The target is a bacterial protein containing a cold-shock domain (CSD), a small β-barrel fold that typically binds single-stranded nucleic acids.

Target sequence: MKGTVELFNEAKGFGFIKPDEGEKHLIVQRGNIIAPSHSLIEGQRVEFEIIQGEKGLEAVKVNIL

The site is a face of the β-sheet, where L7, F14, F16 and I27 offer a hydrophobic surface. Around it lie the target's polar N9 and H25, acidic E6 and E42, and the loop lysines K12 and K55.

The starting design is a helical minibinder of 89 residues: SVDYNQLFMIADFIEDEFNDLDFSAEARRKIRKIIKKYEKAGNNEEELEEILDLLIDLYRDLVRYLKKKGSPDAAKVERILSILLSQKQ

Predicted structure:
């Protein structure tokens, strides 16, 4: 699935992704970001899978496009 | 319905970010009071829905305020509002 990074807090190590399909924003945690920096920037296009995590629905295997 | 764990992550994000934003002391106090209400609500769906609505209303006002004064922080506050609104779906 594809989406856009809405916000990412570097100090907290998490942020929110707006998926292209569906209405709820997804939580993304640093440990689930594949990119070498393990970080995201607002507006980045990403590809990911959705799982039911401890903190609700989460984006995992997050790749920067 | 409102997911407690999702709202917790949003509230934690808000609490970390608002000190760096161009908010009045009154706005910060209102945010803190709403976060305290959330911490006491537990998994009560009706209370969580009310808290979400309070946050949405407050952030709508904050966006208008920041846009009126020309603050660059308006964009970030709008993105937080977008995340809050997504929880009503």
């Amino acid at each position: 699935m594809k989406g856009t990074v809405e916000l990412f807090n570097e100090a907290k190590g998490f942020g929110f992704i707006k998926p292209d399909e569906g209405e709820k924003h997804l939580i993304v945690q640093r440990g689930n970001i594949i990119a070498p920096s393990h970080s995201l920037i607002e507006g980045q296009r990403v590809e990911f899978e959705i799982i039911q995590g401890e903190k609700g629905l989460e984006a995992v295997k997050v790749n920067i496009l | 319905s409102v997911d407690y764990n999702q709202l917790f992550m949003i509230a934690d994000f808000i609490e970390d970010e608002f000190n760096d934003l161009d908010f009045s002391a009154e706005a910060r106090r209102k945010i803190r009071k709403i976060i305290k209400k959330y911490e006491k609500a537990g998994n009560n769906e009706e209370e969580l829905e009310e808290i979400l609505d309070l946050l949405i209303d407050l952030y709508r006002d904050l966006v208008r305020y920041l846009k009126k004064k020309g603050s660059p922080d308006a964009a970030k506050v709008e993105r937080i509002l977008s995340i809050l609104l997504s929880q009503k779906q």

Its helix 1 lays M9, I10 and F13 over the hydrophobic surface, while helix 4 places I83 near the target's F16 and R79 against its E42. All structures and binding outcomes here are computed predictions, with no affinity measurements behind them. Each variant is made from, and compared with, the best design so far. Swaps are always in the binder.

## Variant 1: positions 6 and 83

With Q6->W/I83->G, predicted affinity is lower. In the starting design, Q6 rests against the target's I27, and I83 covers its E6, L7, F16 and H25. The variant cannot be placed reliably, so its contacts are unknown. Glycine removes a hydrophobic side chain and destabilizes helices, while tryptophan may crowd its site; either could be responsible.

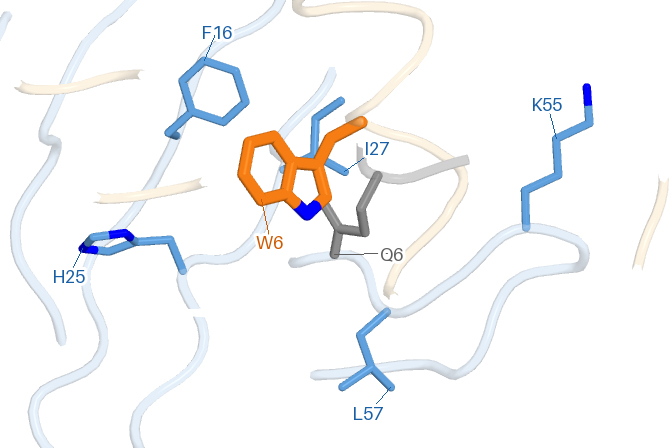
Q6->W near the target's F16, H25, I27 and K55, with the old side chain gray, the new one orange and target residues blue. Only one of the repeated predictions is pictured each time, with dashes for its possible hydrogen bonds; only those that persist from model to model count as bonds in the text.

## Variant 2: positions 16, 80, 83 and 86

D16->W/I80->W/I83->N/S86->W gives a much poorer predicted binder. The original D16 and S86 hydrogen-bond to the target's N9 and H25, respectively, and I80 grazes its L7. No dependable complex emerges after the swaps. Three bulky rings may be hard to accommodate, and asparagine brings a polar amide to a largely hydrophobic spot.

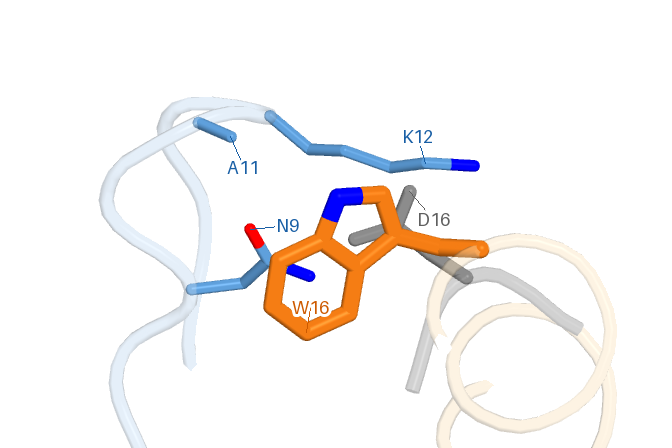
D16->W beside the target's N9, A11 and K12.

## Variant 3: positions 16 and 79

The D16->E/R79->Q variant is expected to be a weaker binder, and its placement is uncertain. Glutamate keeps the charge of D16 but lengthens the side chain that bonds to the target's N9. Glutamine lacks the charge behind R79's salt bridge to the target's E42. Either swap could disturb a polar pairing.

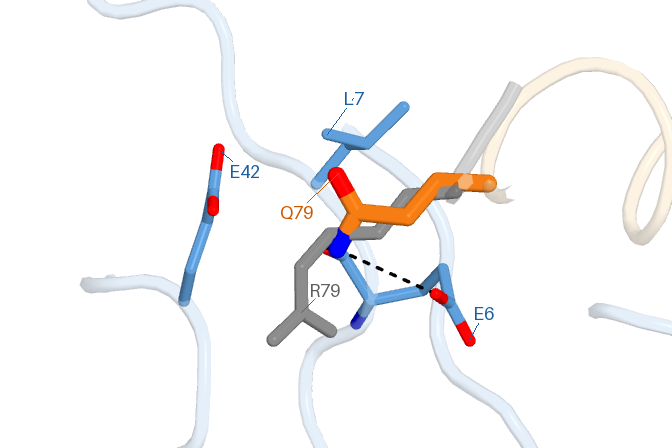
R79->Q with the target's E6, L7 and E42.

## Variant 4: positions 6, 12, 17 and 80

Predicted affinity falls with Q6->N/D12->Y/E17->M/I80->A. Tyrosine cannot reproduce D12's salt bridge to the target's K12, and methionine is a poor substitute for E17's hydrogen bond to its N9. The other swaps shorten side chains near the target's I27 and L7. Without a trustworthy model of the complex, the cause stays open.

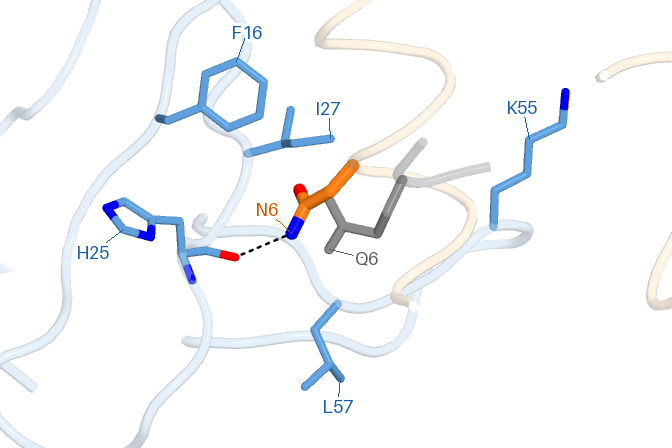
Q6->N among the target's F16, H25, I27 and K55.

## Variant 5: positions 10 and 83

I10->L/I83->V is expected to be a stronger binder and becomes the best design so far. L10 still meets the target's F16, and the smaller V83 keeps the partners of I83. Elsewhere, the binder's F13 reaches the target's F8, I80 settles against L7, and K76 gains a salt bridge to E42. The binder's S86 loses touch with the target's K24 and H25 backbone. Together, these modest changes of hydrophobic shape seem to let the helices sit more snugly.

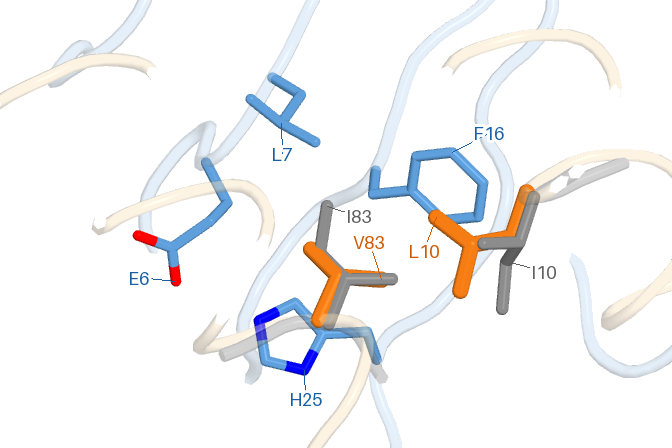
I83->V and I10->L with the target's E6, L7, F16 and H25.

## Variant 6: positions 5 and 16

N5->G/D16->A raises predicted affinity again, and both swaps are carried forward. The binder's N5 hydrogen-bonds to the backbone of the target's E54, whereas G5 only brushes E54 and K55. A16 gives up the bond to the target's N9 but stays against its K12.

Lost contacts do not explain a gain. Exposed hydrogen bonds may be worth little because water competes for them, and alanine suits a helix better than aspartate does.

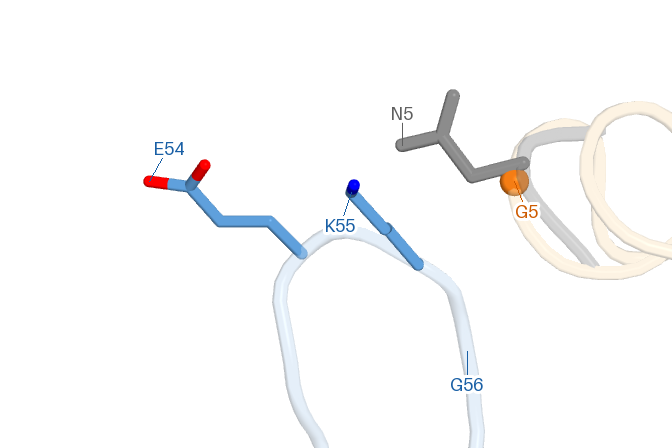
N5->G beside the target's E54, K55 and G56.

## Variant 7: positions 6, 13, 83 and 89

Q6->I/F13->Q/V83->L/Q89->E is a far poorer predicted binder, with no reliable placement. In the best design so far, F13 lies among the target's L7, F8, N9, F14 and F16, so removing its ring is a plausible cause. Isoleucine also lacks the amide of Q6, which now bonds to the target's H25 backbone. Leucine reshapes position 83, and E89 brings negative charge toward the target's E23.

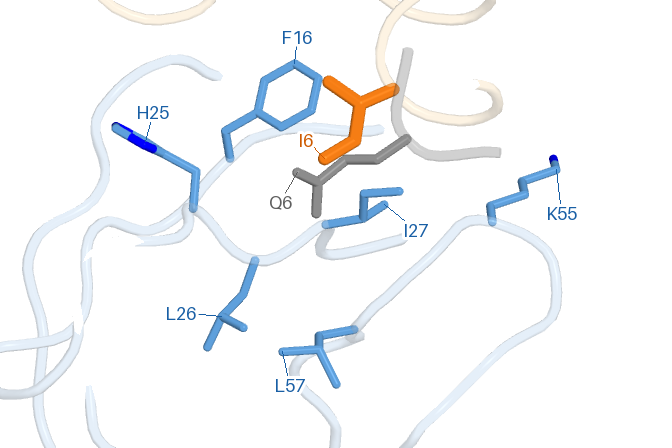
Q6->I near the target's F16, H25, I27 and K55.

## Variant 8: positions 6, 12, 13 and 16

For Q6->P/D12->E/F13->Y/A16->V, predicted affinity is much lower. P6 touches the target's I27 and G56 but loses the hydrogen bonds to H25 and K55. E12 drops the salt bridge to the target's K12, Y13 keeps the target's L7, N9 and F14 but not F8 or F16, and V16 remains against its K12. Proline, which has neither a backbone NH nor a polar side chain, is a reasonable suspect, though it is not tested alone.

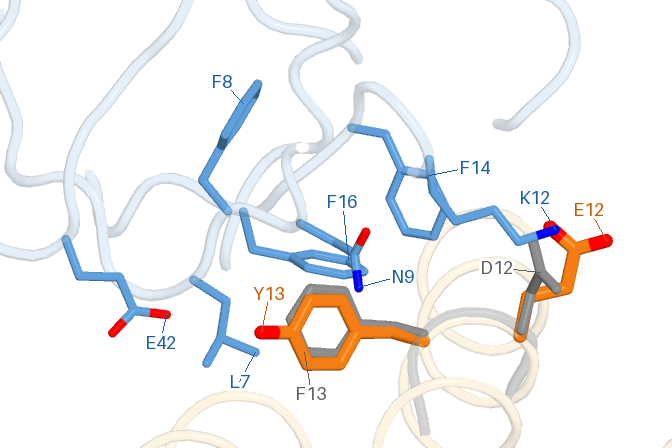
F13->Y and D12->E with the target's L7, N9, K12, F14 and F16.

## Variant 9: positions 12 and 34

D12->E/I34->L leaves predicted affinity about the same, and the swaps are not kept. Position 34 lies in helix 2, with no lasting target contact. E12 again loses the salt bridge to the target's K12 and only skims its F14. That bridge therefore seems dispensable, and D12->E is unlikely to explain variant 8 by itself.

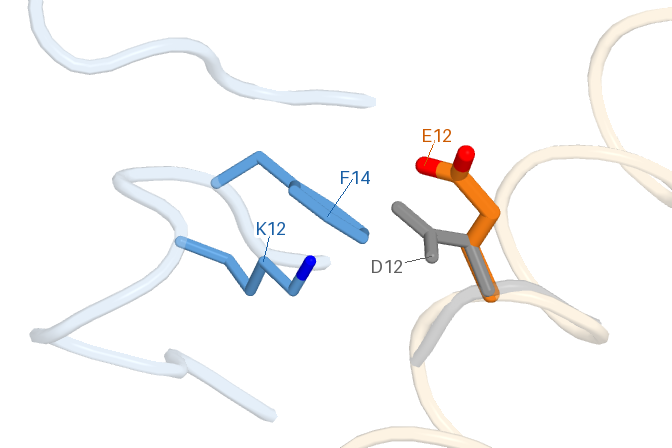
D12->E beside the target's K12 and F14.

## Variant 10: positions 3 and 79

D3->R/R79->Q yields a poorer predicted binder. Position 3 loses only faint contact with the target's K24 and G56. Q79 still lies against the target's E6 and L7, but lacks arginine's salt bridge to E42 and hydrogen bond to the E6 backbone. Variant 3 shares this swap and the decline, which suggests that arginine is useful beside these acidic residues, although neither variant isolates it.

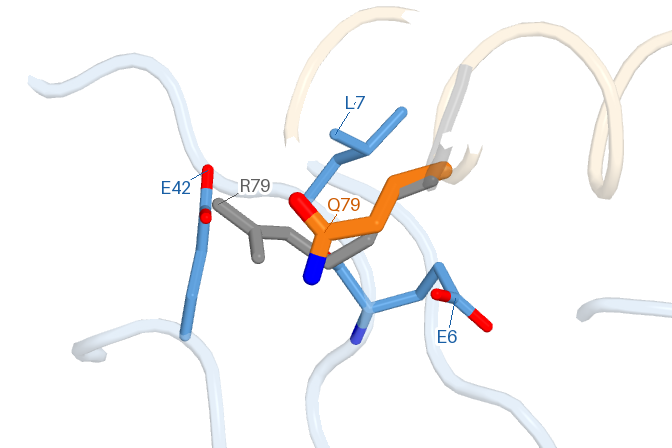
R79->Q next to the target's E6, L7 and E42.

## Variant 11: positions 3, 9, 17 and 80

The D3->S/M9->F/E17->D/I80->V variant is expected to be a much weaker binder. F9 keeps methionine's contacts with the target's F14, I27 and K55, and adds F16 and Q29. Meanwhile, the binder's Q6 loses the target's I27, and F13 loses F16. D17 and V80 keep their partners, and S3 remains peripheral. The rigid ring may displace its neighbours where flexible methionine fits between them: a residue can gain contacts while the interface suffers.

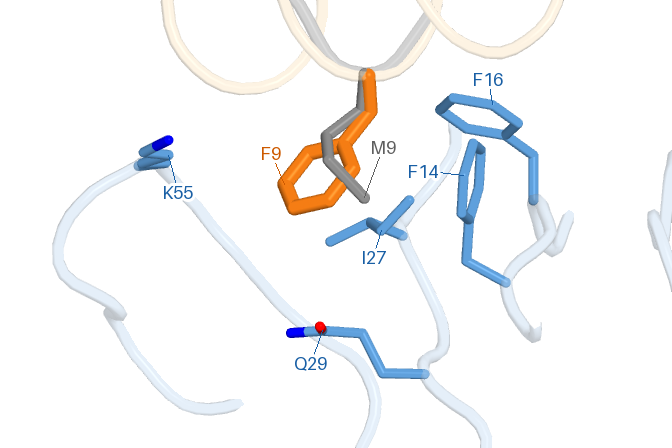
M9->F among the target's F14, F16, I27, Q29 and K55.

## Variant 12: positions 9, 79, 83 and 89

Predicted affinity drops sharply with M9->S/R79->E/V83->H/Q89->N, and no convincing complex is found. Serine is too short to cover the target's F14 and I27 as M9 does. E79 would face like charges at the target's E6 and E42, and histidine adds polar bulk where V83 meets its L7 and F16. Both contact helices probably suffer.

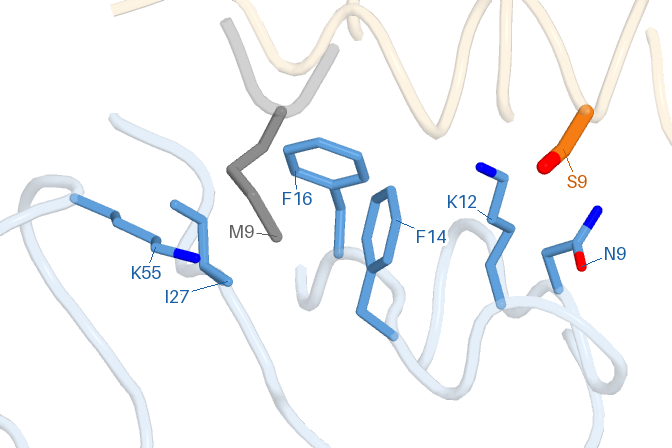
M9->S, with the variant laid onto the earlier design's pose, near the target's F14, F16, I27 and K55.

## Variant 13: positions 12, 16, 79 and 83

D12->Q/A16->K/R79->M/V83->A makes a much poorer predicted binder, again without a dependable placement. M79 cannot pair with the target's E42, and A83 offers less surface than valine to its L7 and F16. Near the target's K12, the binder loses a negative charge and gains a positive one. These possible costs cannot be separated.

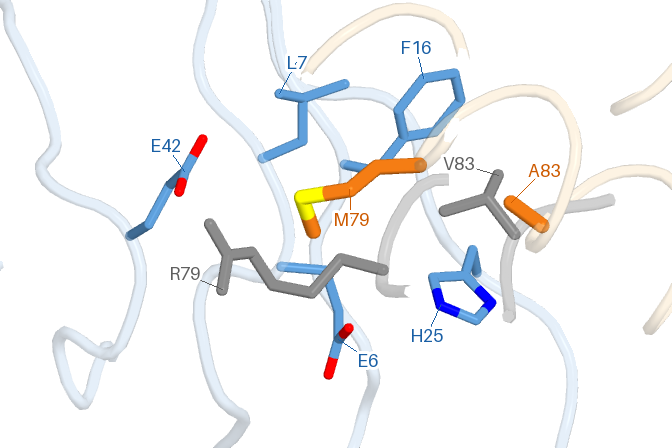
R79->M and V83->A with the target's E6, L7, F16, H25 and E42.

## Variant 14: positions 12, 13, 17 and 82

With D12->R/F13->Y/E17->T/S82->N, predicted affinity is higher, making this the best design so far. R12 gives up the target's K12 but stays against its F14. Y13 contacts the target's L7, N9 and F14, and the binder's M9 now reaches F16, which position 13 has left. T17 loses the hydrogen bond to the target's N9, while N82, like serine, only grazes its E6 and H25.

The aromatic surface may be better shared between positions 9 and 13, but no single swap can take the credit. Tyrosine is evidently compatible with this site, despite variant 8.

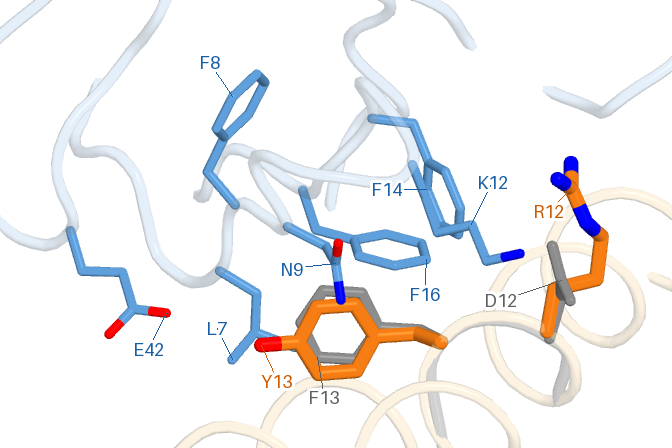
F13->Y and D12->R with the target's L7, N9, K12, F14 and F16.

## Variant 15: positions 12 and 78

R12->E/E78->Q is an equally good predicted binder, or nearly so, and is not carried forward. E12 lies against the target's F14 as arginine does, and position 78 makes no persistent contact. Since reversing the charge changes so little here, position 12 probably contributes more through surface contact than through charge.

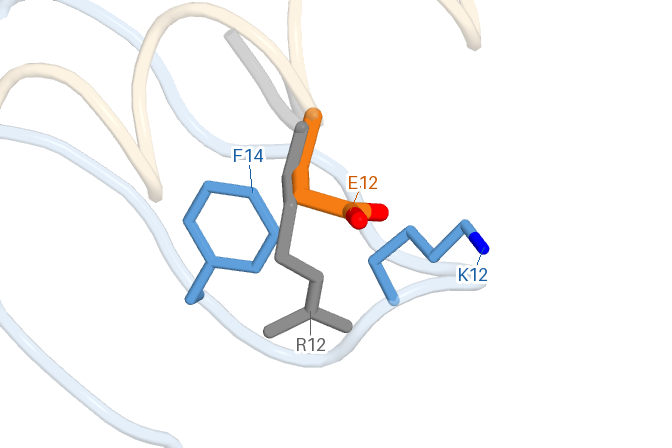
R12->E beside the target's K12 and F14.

## Variant 16: positions 5, 6, 9 and 10

G5->A/Q6->T/M9->K/L10->V is expected to be a far weaker binder. A5 meets the target's K55, but T6 trades the hydrogen bonds and I27 contact for a contact with F16. K9 brings a charge onto the target's F14, F16 and I27, and V10 scarcely reaches F16. The binder's R12 also leaves F14 and approaches the like-charged target K12. Poorer hydrophobic cover and lost hydrogen bonds probably add up.

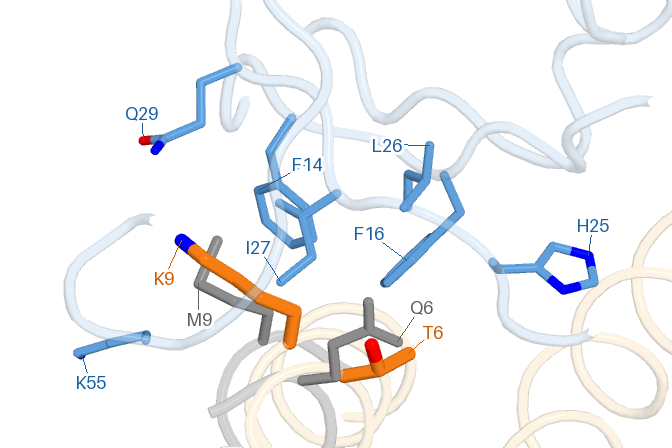
M9->K and Q6->T with the target's F14, F16, H25, I27 and K55.

## Variant 17: positions 3, 35, 44 and 54

Predicted affinity is lower for D3->S/I35->A/N44->D/L54->E. Position 3 only skims the target's loop around K55 and G56, before and after, and the other positions make no lasting target contact. The interface offers little explanation. Replacing hydrophobic residues in helices 2 and 3 may instead loosen the binder's own fold.

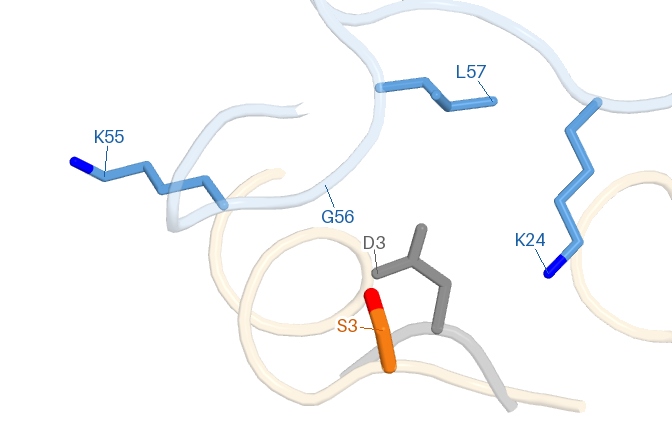
D3->S near the target's K24, K55, G56 and L57.

## Variant 18: positions 12, 22, 31 and 61

R12->K/D22->R/I31->V/D61->N gives a much poorer predicted binder. The binder's new K12 has only slight contact with the target's F14, and the other positions stay clear of the target. That seems too little to explain the drop, given the tolerance of position 12 in variants 9 and 15. Changes within the binder may contribute.

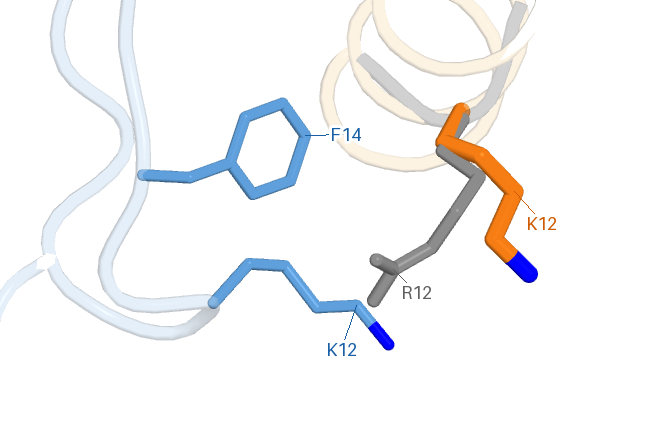
R12->K beside the target's K12 and F14.

## The resulting design

Variant 14 is the best overall: SVDYGQLFMLARYIEATFNDLDFSAEARRKIRKIIKKYEKAGNNEEELEEILDLLIDLYRDLVRYLKKKGSPDAAKVERILNVLLSQKQ

It carries N5->G/I10->L/D12->R/F13->Y/D16->A/E17->T/S82->N/I83->V. Its predicted affinity is much higher than that of the starting design, and its interface is modelled with confidence.

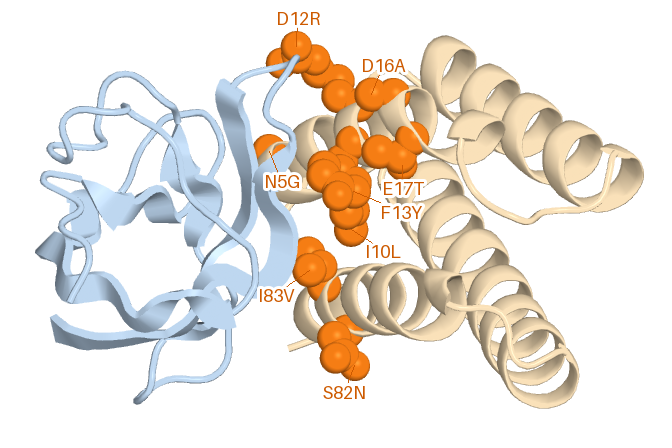
The whole final complex, with the target pale blue, the binder pale orange and side chains that differ from the start as orange spheres.

## What this target wants

The predictions favor well-fitted hydrophobic cover of the target's L7, F14, F16 and I27. On binder helix 1, that means flexible methionine at 9, leucine at 10 and an aromatic ring at 13. On helix 4, it means isoleucine at 80 and compact valine at 83.

Around this core, they favor the binder's Q6 and S86 as hydrogen-bond partners for the target's H25. They also favor K76 and R79 beside the target's acidic E6 and E42, with K76 supplying the salt bridge in the final model. Small residues suit binder positions 5 and 16, and position 12 accepts either charge. A salt bridge to the target's K12 and hydrogen bonds to its N9 appear unnecessary.

Because the swaps come in groups, the cautions are inferences. The predictions argue against polar or rigid, bulky residues at binder position 9, polar or tiny ones at 83, losing the ring at 13, and replacing Q6 or R79. Even positions away from the target deserve care, since they may hold the contact helices in place.